# Stepwise changes to an antibody Fv directed at a bacterial cupin

Target, a bacterial cupin type-2 domain-containing protein: MKVLTLADFQQFSSEKMKKNNLFQTPRFFCDIYCFEPGQEQKGHIHGEQDKVYIVLEGEGTFQVGSEKQVLRPGQGTMAPAGDEHGVKNHTQQRLKVLVFVAPNQA

Starting antibody Fv: VH: EVHLLESGGNLVQPGGSLRLSCAASGFTFSRYSMSWVRQAPGKGLEWVSGVSRTSKYIDYADAVKGRFTITRDNSKNTLYLQMNSLRAEDTAIYYCAKVQIYDDNPMIDSWGQGTLVTVSS VL: DIQMTQSPSSLSASVGDRVTITCQASQDIGTELAWYQQKPGKAPELRIYDDDKLHTGVPSRFSGSGSGTDFTFTISSLQPEDIATYYCQQNYGRTWTFGPGTKVDIK

Predicted structure:
Amino acid sequence: MKVLTLADFQQFSSEKMKKNNLFQTPRFFCDIYCFEPGQEQKGHIHGEQDKVYIVLEGEGTFQVGSEKQVLRPGQGTMAPAGDEHGVKNHTQQRLKVLVFVAPNQA
Amino acid sequence: EVHLLESGGNLVQPGGSLRLSCAASGFTFSRYSMSWVRQAPGKGLEWVSGVSRTSKYIDYADAVKGRFTITRDNSKNTLYLQMNSLRAEDTAIYYCAKVQIYDDNPMIDSWGQGTLVTVSS
Amino acid sequence: DIQMTQSPSSLSASVGDRVTITCQASQDIGTELAWYQQKPGKAPELRIYDDDKLHTGVPSRFSGSGSGTDFTFTISSLQPEDIATYYCQQNYGRTWTFGPGTKVDIK
């Protein structure tokens, strides 16, 4: 049984948002995205992967398709394959987001 | 080992048509988005078009919209580019490109050797 | 379309030198940037993706950095086999664009 401690995977970068990998297999990957204030992952459209976002700490603006909403800790959303998706930390607090993507294309 | 082999490049007059093919092997073709990238002689790289795994999403560079059609046949592991209304500025080596999407970031992780298309009177 | 520029257009350096190439995007593209190496007469090959991630099998002397609009590609110790043209490429938008290229030679 692989056990990890989330605190060990919550690194930030002053230059850009940081992706911290928790688990990865041929079928999926699971990350924590860490955003300093104002950092973002700009929206784009890729392949045929579904992406789940769950806010762990802070709050951010999430885009799925043409919709944007602010999500807070304990809230989440899913970007279906083919939908534009992105995340912005519009606040002055750190944002941490659990991310799950399937399938993994490797 | 990933292998991409382009064919169909030829000399053609302006206004003519060509169909390029790219035979793929060494990977599960149906799991990857594919692209065409061209390079005019002595010039830089120019992205032409891309197609998603199931052809649900297709995009074209502005310079080729309405004239070029990208298609794929997953049962034959083959990517195609139908080029109509060819112009002199379409003269280039055309590369088949395999797109890996890793962690939401696409990249071209494999390229073919290219096929030369020459458009001149 | 998102326009990409590169500097310098060409350079010559000695074996062992540190080489730096810059790339600028016309808008903020986050980390959606890759770097390709094209040796004379050959097809391009991926070196860096997602701004700073090394593609499998690429020597550790290659690195990338930056975010937003300004990006840097570095060869820490230039080798004879690194003679090539290097291209940045944004993959943020639905359509992709390459920078004009930087030709690297050994003097």

All structures and binding outcomes described here were predicted by computation, and none came from an assay. Numbering runs sequentially along each chain and follows no antibody scheme. Antibody residues are marked VH or VL, and unmarked residues belong to the target.

The site consisted largely of loops, with a few strand residues. In the starting model, CDR-H2 met target E48, CDR-H3 reached K19, H46, K51 and H85, and CDR-H1 and CDR-H3 both lay against Q105. Aspartates in CDR-L2 paired with K16 and K19. A script chose the changes, and each step was compared with the parent sequence, the best design up to that point.

## Step 1: VH Y to S at position 102 and D to Q at position 104

In CDR-H3, VH Y102 grazed target Q24, while VH D104 formed a salt bridge with K51 and hydrogen bonds with H46 and H85. Replacing both was predicted to diminish binding, and the pair was dropped. The variant had no reliable pose. Losing the charge opposite K51 was a plausible cause, although the tyrosine may also have mattered.

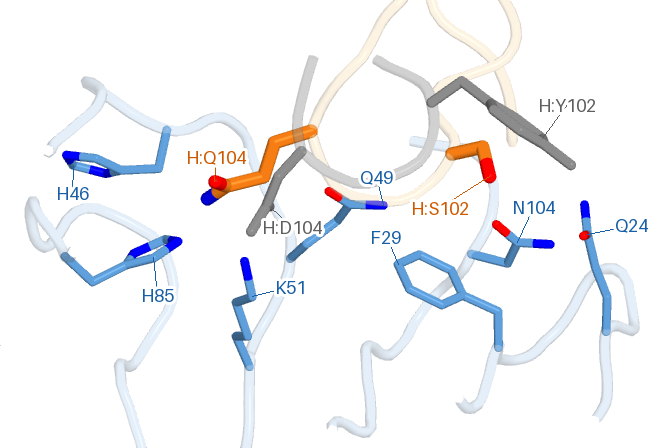
VH Y to S at position 102 and D to Q at position 104 near target Q24, H46, K51 and H85, with old side chains gray, new ones orange and target residues blue. Throughout, dashed lines are the polar contacts of just the one model drawn; the text goes by what most predictions agree on, which may be fewer bonds.

## Step 2: VH S to A at position 52 and T to I at position 54

VH S52 lay at the edge of target E48, which VH T54 held through packing and hydrogen bonds. Predicted binding was weaker, so the parent sequence stood. No dependable pose emerged, but both changes removed hydroxyls that could donate hydrogen bonds to the glutamate.

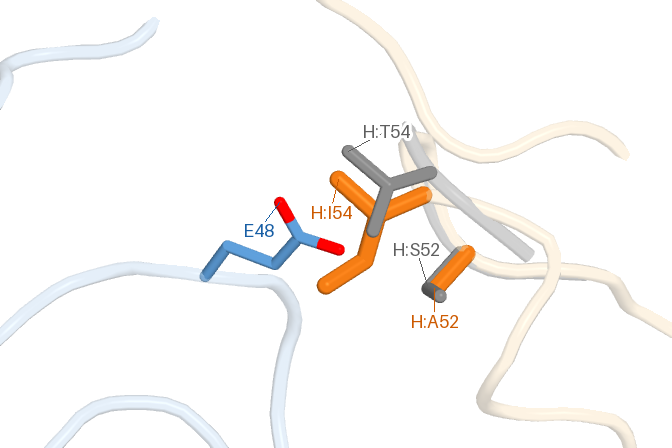
VH S to A at position 52 and T to I at position 54 beside target E48, with the variant overlaid on the earlier pose.

## Step 3: VH T to S at position 54 and VL E to Y at position 32

VH T54 was hydrogen-bonded to target E48, whereas VL E32 in CDR-L1 only brushed H44 and H46. Together the changes were predicted to boost binding, and both were carried forward. The serine preserved the hydrogen bonds to E48, and the tyrosine packed against H44. An aromatic ring suits a histidine neighbour, though neither change was tested alone.

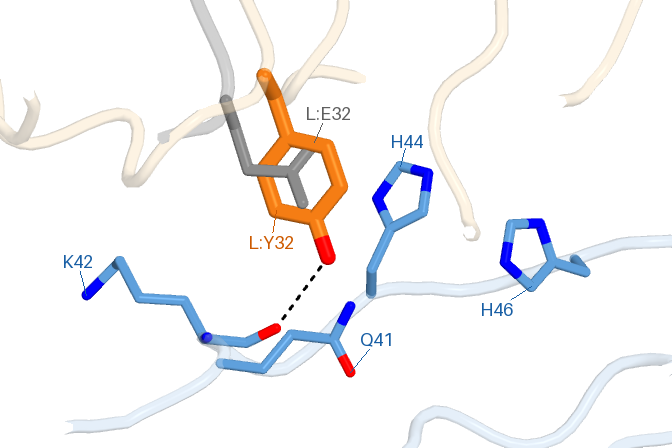
VL E to Y at position 32 with target Q41, K42, H44 and H46.

## Step 4: VL T to D at position 31

VL T31 rested against target K16. With aspartate there, predicted binding was essentially unchanged, and threonine stayed. A salt bridge to K16 did form, but that lysine already had acidic partners in CDR-L2, so another may have added little.

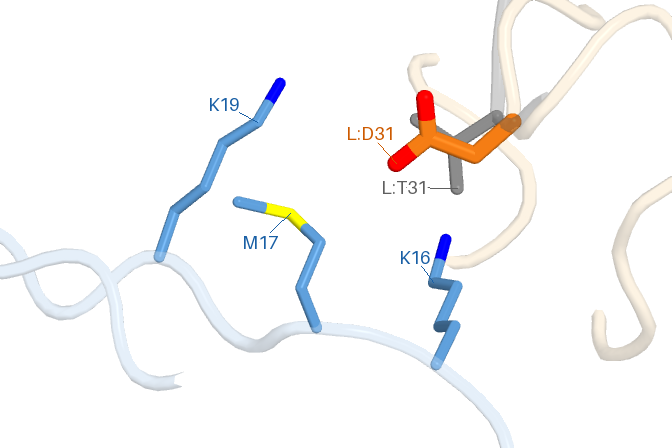
VL T to D at position 31 near target K16, M17 and K19.

## Step 5: VL I to L at position 29 and Y to S at position 92

VL I29 skimmed target K42, and VL Y92 in CDR-L3 packed against it. The pair left predicted binding about level and was not adopted. The leucine remained peripheral, and the serine made only glancing contact with G43, suggesting that the ring's packing on K42 was dispensable here.

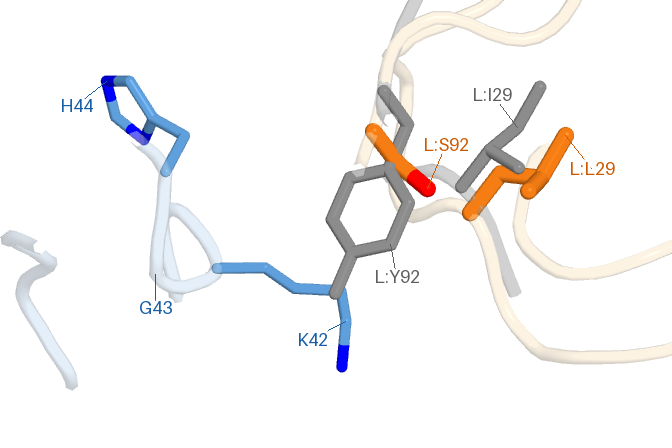
VL I to L at position 29 and Y to S at position 92 alongside target K42, G43 and H44.

## Step 6: VH R to K at position 53 and S to R at position 54

VH R53 formed a salt bridge with target E48 and packed on P103, while VH S54 hydrogen-bonded to E48. Predicted binding hardly moved, and the parent sequence was retained. The lysine packed on E48 and A106 without a salt bridge, and the arginine scarcely reached E48. The contacts did not explain why these losses were tolerated.

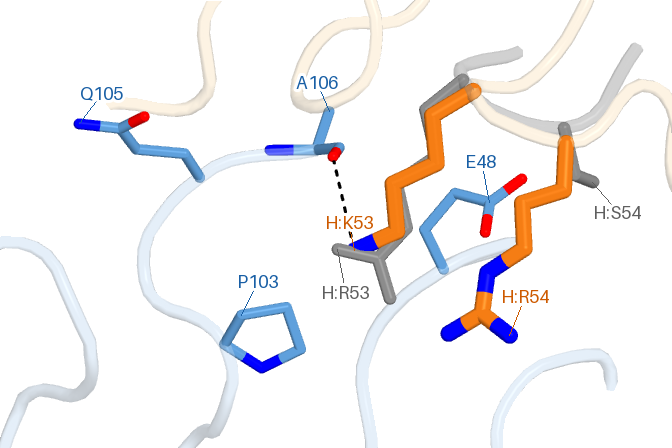
VH R to K at position 53 and S to R at position 54 among target E48, P103, Q105 and A106.

## Step 7: VH M to A at position 107

VH M107 in CDR-H3 had no persistent contact with the target. Shortening it was predicted to boost binding, and the variant became the parent sequence. The alanine made no steady contact either, but VH S33 and VH R53 gained hydrogen bonds to the backbone of target A106 and Q105, respectively. The smaller side chain probably acted indirectly, letting neighbouring loops settle against the target's C-terminal tail.

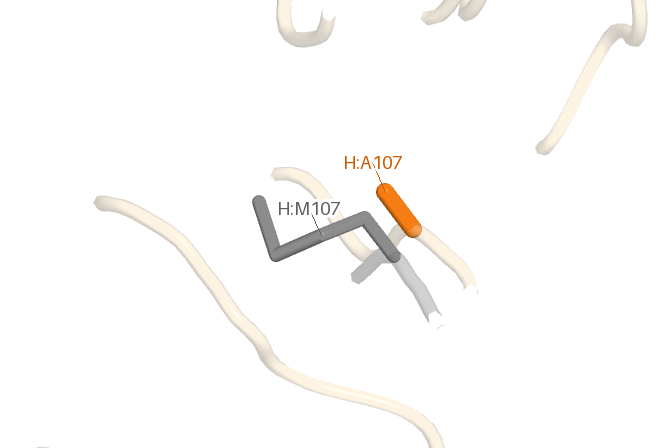
VH M to A at position 107, with no target residue near enough to be drawn.

## Step 8: VH D to E at position 104

VH D104 hydrogen-bonded to target H44 and H46 and paired with K51. The longer acid gave weaker predicted binding and was discarded. It kept the salt bridge and reached H85, but lost H44 and H46, and VL Y32 also lost its hydrogen bond to H44. This histidine-lined site appeared to select for side-chain length as well as charge.

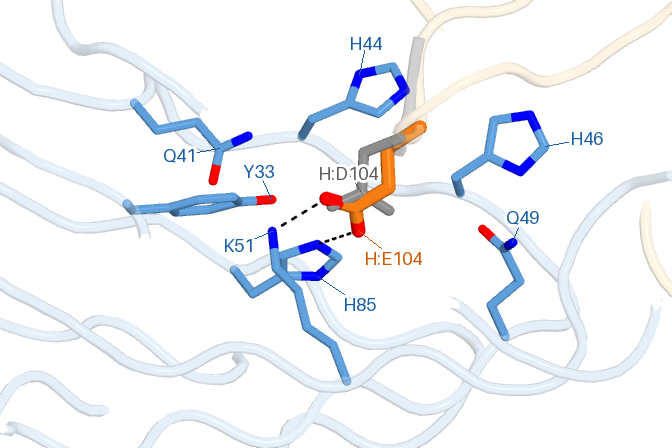
VH D to E at position 104 amid target H44, H46, K51 and H85.

## Step 9: VH S to Y at positions 33 and 52

VH S33 in CDR-H1 hydrogen-bonded to the backbone of target A106, and VH S52 to E48. Two tyrosines were predicted to diminish binding, so both serines remained. VH Y33 had no steady contact, and VH Y52 packed on G47 and E48 without the hydrogen bond. Bulky rings seemed poor substitutes for short polar groups at one or both positions.

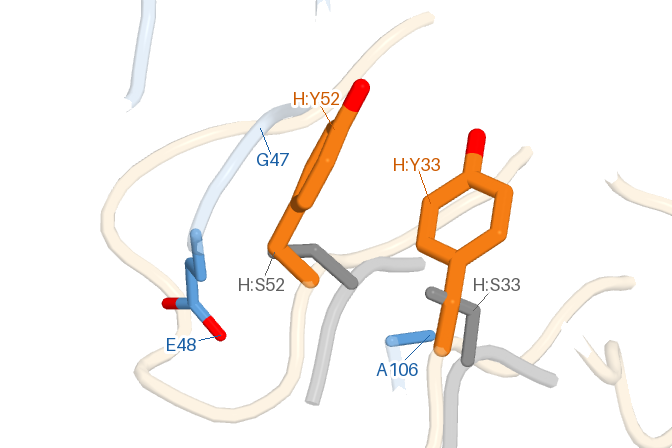
VH S to Y at positions 33 and 52 near target G47, E48 and A106.

## Step 10: VH Y to R at position 57

VH Y57 in CDR-H2 lay against target G47 and E48. Arginine made no appreciable difference to predicted binding and was not kept. It packed on I45 and G47 without pairing with E48, while contacts with the tail were reshuffled, so gains and losses may have cancelled.

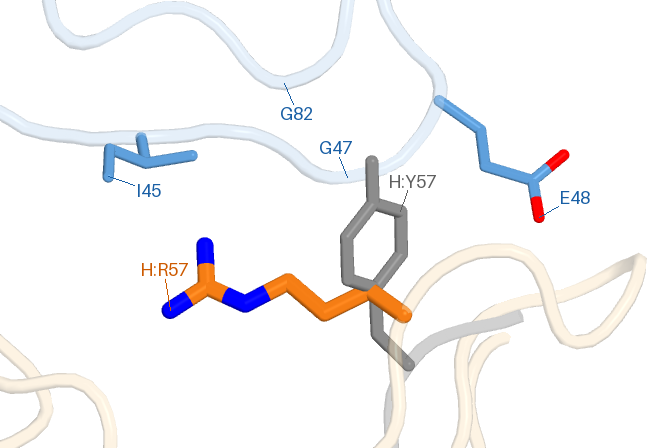
VH Y to R at position 57 with target I45, G47, E48 and G82.

## Step 11: VH Y to F at position 32 and S to D at position 33

VH Y32 packed on target Q105, and VH S33 bonded to the A106 backbone. Predicted binding was stronger, and both changes entered the parent sequence. The phenylalanine covered Q105 and A106, and the aspartate hydrogen-bonded to Q105. VH R31 also gained contacts with P26, N104 and Q105. Although some contacts were lost elsewhere, the broader hold of CDR-H1 on the tail probably outweighed them.

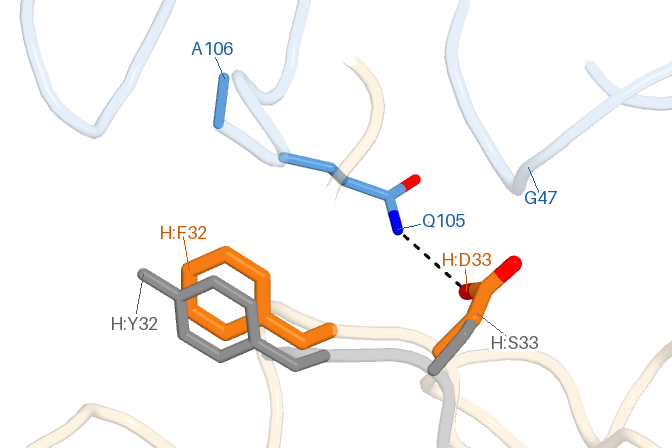
VH Y to F at position 32 and S to D at position 33 near target G47, Q105 and A106.

## Step 12: VH D to L at position 33 and K to Y at position 56

VH D33 hydrogen-bonded to target Q105, while VH K56 lay at the margin of E48. This pair was predicted to diminish binding sharply and was set aside. The tyrosine packed on E48, but the leucine found no stable partner, and VH R31 lost contacts with P26, N104 and A106. As in step 9, a larger, greasier residue at VH position 33 may have unsettled CDR-H1, though again it was not the only change.

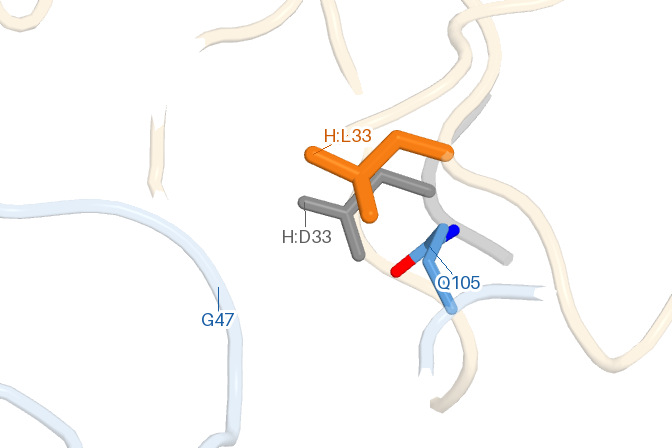
VH D to L at position 33 beside target G47 and Q105.

## Step 13: VH R to K at position 53 and S to R at position 54

The changes of step 6 recurred in a parent sequence where VH R53 packed on target E48, P103 and Q105, and VH S54 still bonded to E48. Predicted binding was much weaker, and neither was retained. The new arginine formed a salt bridge with E48, but the lysine no longer reached P103 or Q105, and VH R31 lost contacts with P26, N104 and Q105. A once-tolerated pair had become costly, perhaps because the interface now relied more on the tail.

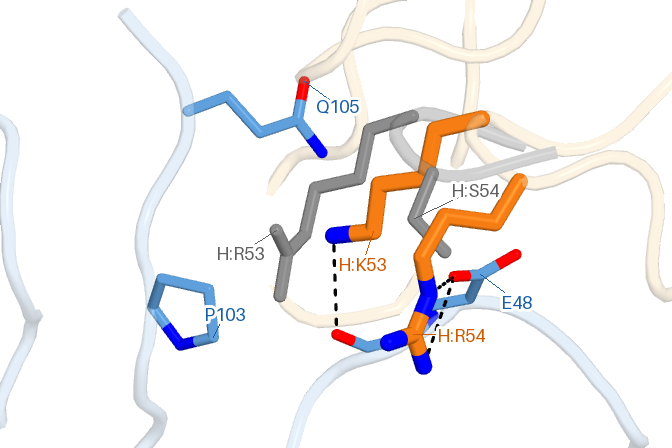
VH R to K at position 53 and S to R at position 54 with target E48, P103 and Q105.

## Step 14: VH D to W at position 103

VH D103 packed on target K19 and hydrogen-bonded to it through the backbone, but sat near the like-charged target D31. Tryptophan weakened predicted binding greatly, so the aspartate stayed. The ring packed on N21 and F29 instead of K19, and its CDR-H3 neighbours lost contacts with Q105 and A106. Its bulk probably displaced the loop, outweighing any relief of repulsion.

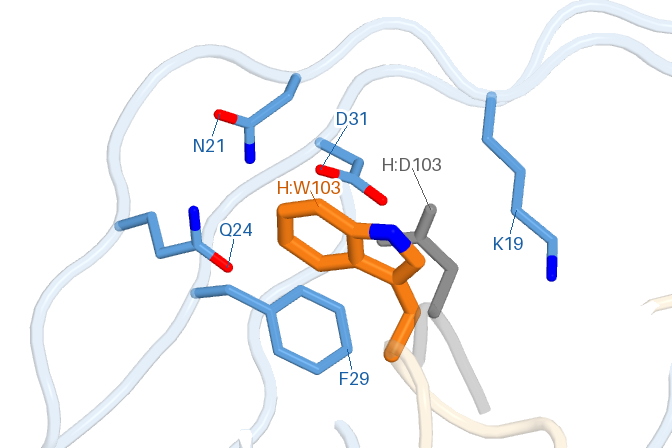
VH D to W at position 103 near target K19, N21, F29 and D31.

## Step 15: VL N to I at position 91

VL N91 in CDR-L3 made only slight contact with target H44. Predicted binding was similar with isoleucine, which was not carried forward. The new residue had no lasting contact, consistent with a marginal position, and extra contacts from VH D103 brought no evident benefit.

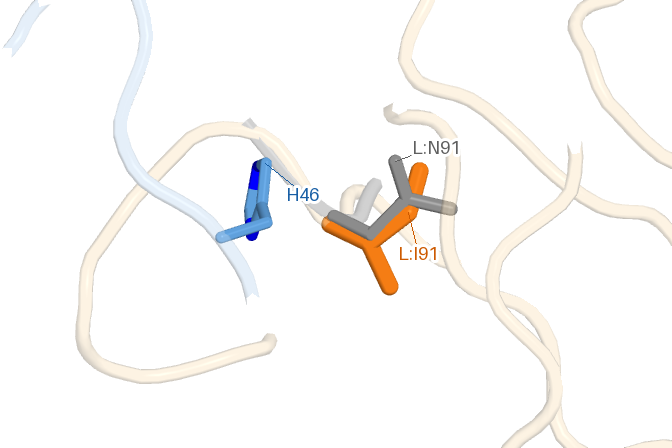
VL N to I at position 91 near target H46.

## Step 16: VH R to L at position 53 and VL N to D at position 91

VH R53 spanned target E48, P103 and Q105, while VL N91 grazed H44. The pair was neutral for predicted binding, and the parent sequence stood. The leucine still packed on E48 and Q105, and the aspartate's backbone bonded to H44. Packing therefore seemed more relevant than positive charge at VH position 53.

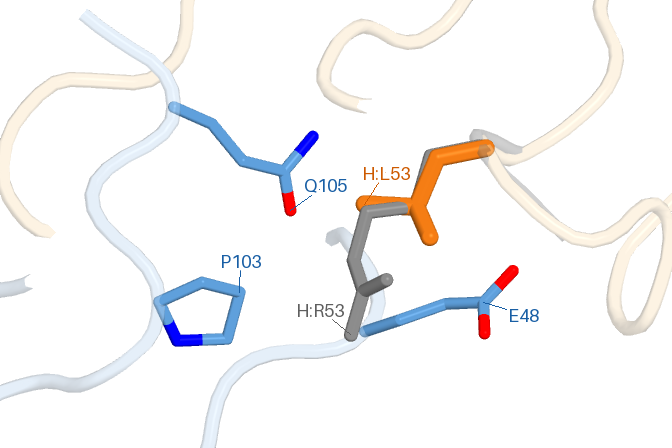
VH R to L at position 53 among target E48, P103 and Q105.

## Step 17: VH R to Y at position 53 and Q to A at position 100

VH R53 packed on target E48, P103 and Q105 and bonded to the E48 backbone, while VH Q100 in CDR-H3 lay against A106. The combination was predicted to boost binding and was adopted. The tyrosine reproduced these arginine contacts, and the alanine only brushed the tail. The contacts alone did not explain the gain, which might have come from a more rigid side chain or from less crowding.

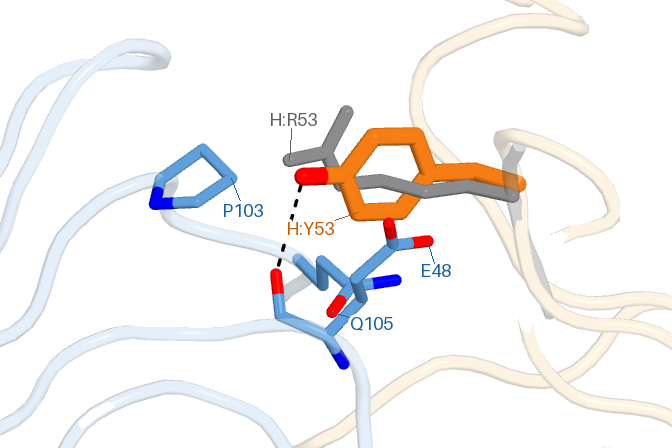
VH R to Y at position 53 with target E48, P103 and Q105.

## Step 18: VH F to Y at position 32 and VL T to R at position 95

VH F32 packed on target Q105 and A106, whereas VL T95 had no steady contact. Predicted binding remained much the same, and neither change was kept. The tyrosine added a hydrogen bond to the A106 backbone, and the arginine found no partner. Either ring apparently served, which suggested, without isolating it, that VH D33 had contributed more in step 11.

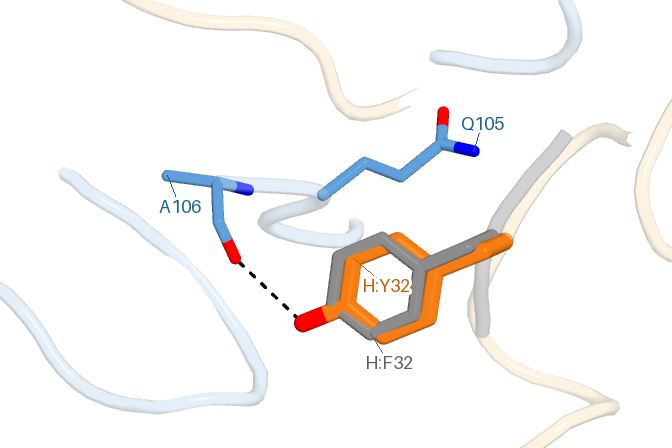
VH F to Y at position 32 against target Q105 and A106.

## The resulting design

The best design overall was that of step 17: VH: EVHLLESGGNLVQPGGSLRLSCAASGFTFSRFDMSWVRQAPGKGLEWVSGVSYSSKYIDYADAVKGRFTITRDNSKNTLYLQMNSLRAEDTAIYYCAKVAIYDDNPAIDSWGQGTLVTVSS VL: DIQMTQSPSSLSASVGDRVTITCQASQDIGTYLAWYQQKPGKAPELRIYDDDKLHTGVPSRFSGSGSGTDFTFTISSLQPEDIATYYCQQNYGRTWTFGPGTKVDIK

It carried F32, D33, Y53, S54, A100 and A107 in VH, and Y32 in VL. Its predicted binding was far stronger than that of the starting Fv, and its interface was modelled with confidence.

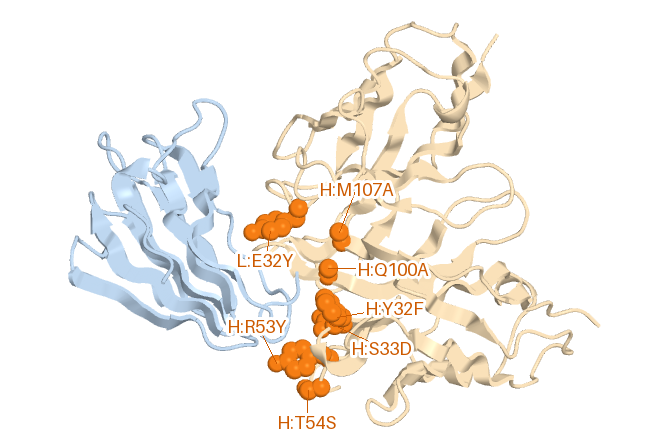
The final complex, with the target pale blue, the antibody pale orange and side chains differing from the start shown as orange spheres.

## What the predictions favored at this site

The predictions favored a close hold on the target's tail, from P103 to A106. This came from VH R31, an aromatic ring at VH position 32, a short polar residue at VH position 33 and tyrosine at VH position 53, which linked the tail to E48. Alanine at VH position 107 appeared to help indirectly.

Target E48 was well served by the small hydroxyls of VH S52 and VH S54. The H44, H46, K51 and H85 cluster favored aspartate at VH position 104, with VL Y32 alongside. Target K19 was met by VH D103, and both K16 and K19 by the CDR-L2 aspartates.

The predictions disfavored lengthening VH D104 and placing tryptophan at VH position 103. On the evidence of paired changes, they also argued against large hydrophobic residues at VH position 33 and against removing the hydroxyls beside E48. New salt bridges did not in themselves strengthen predicted binding, and the largest losses all came with lost contacts to the tail.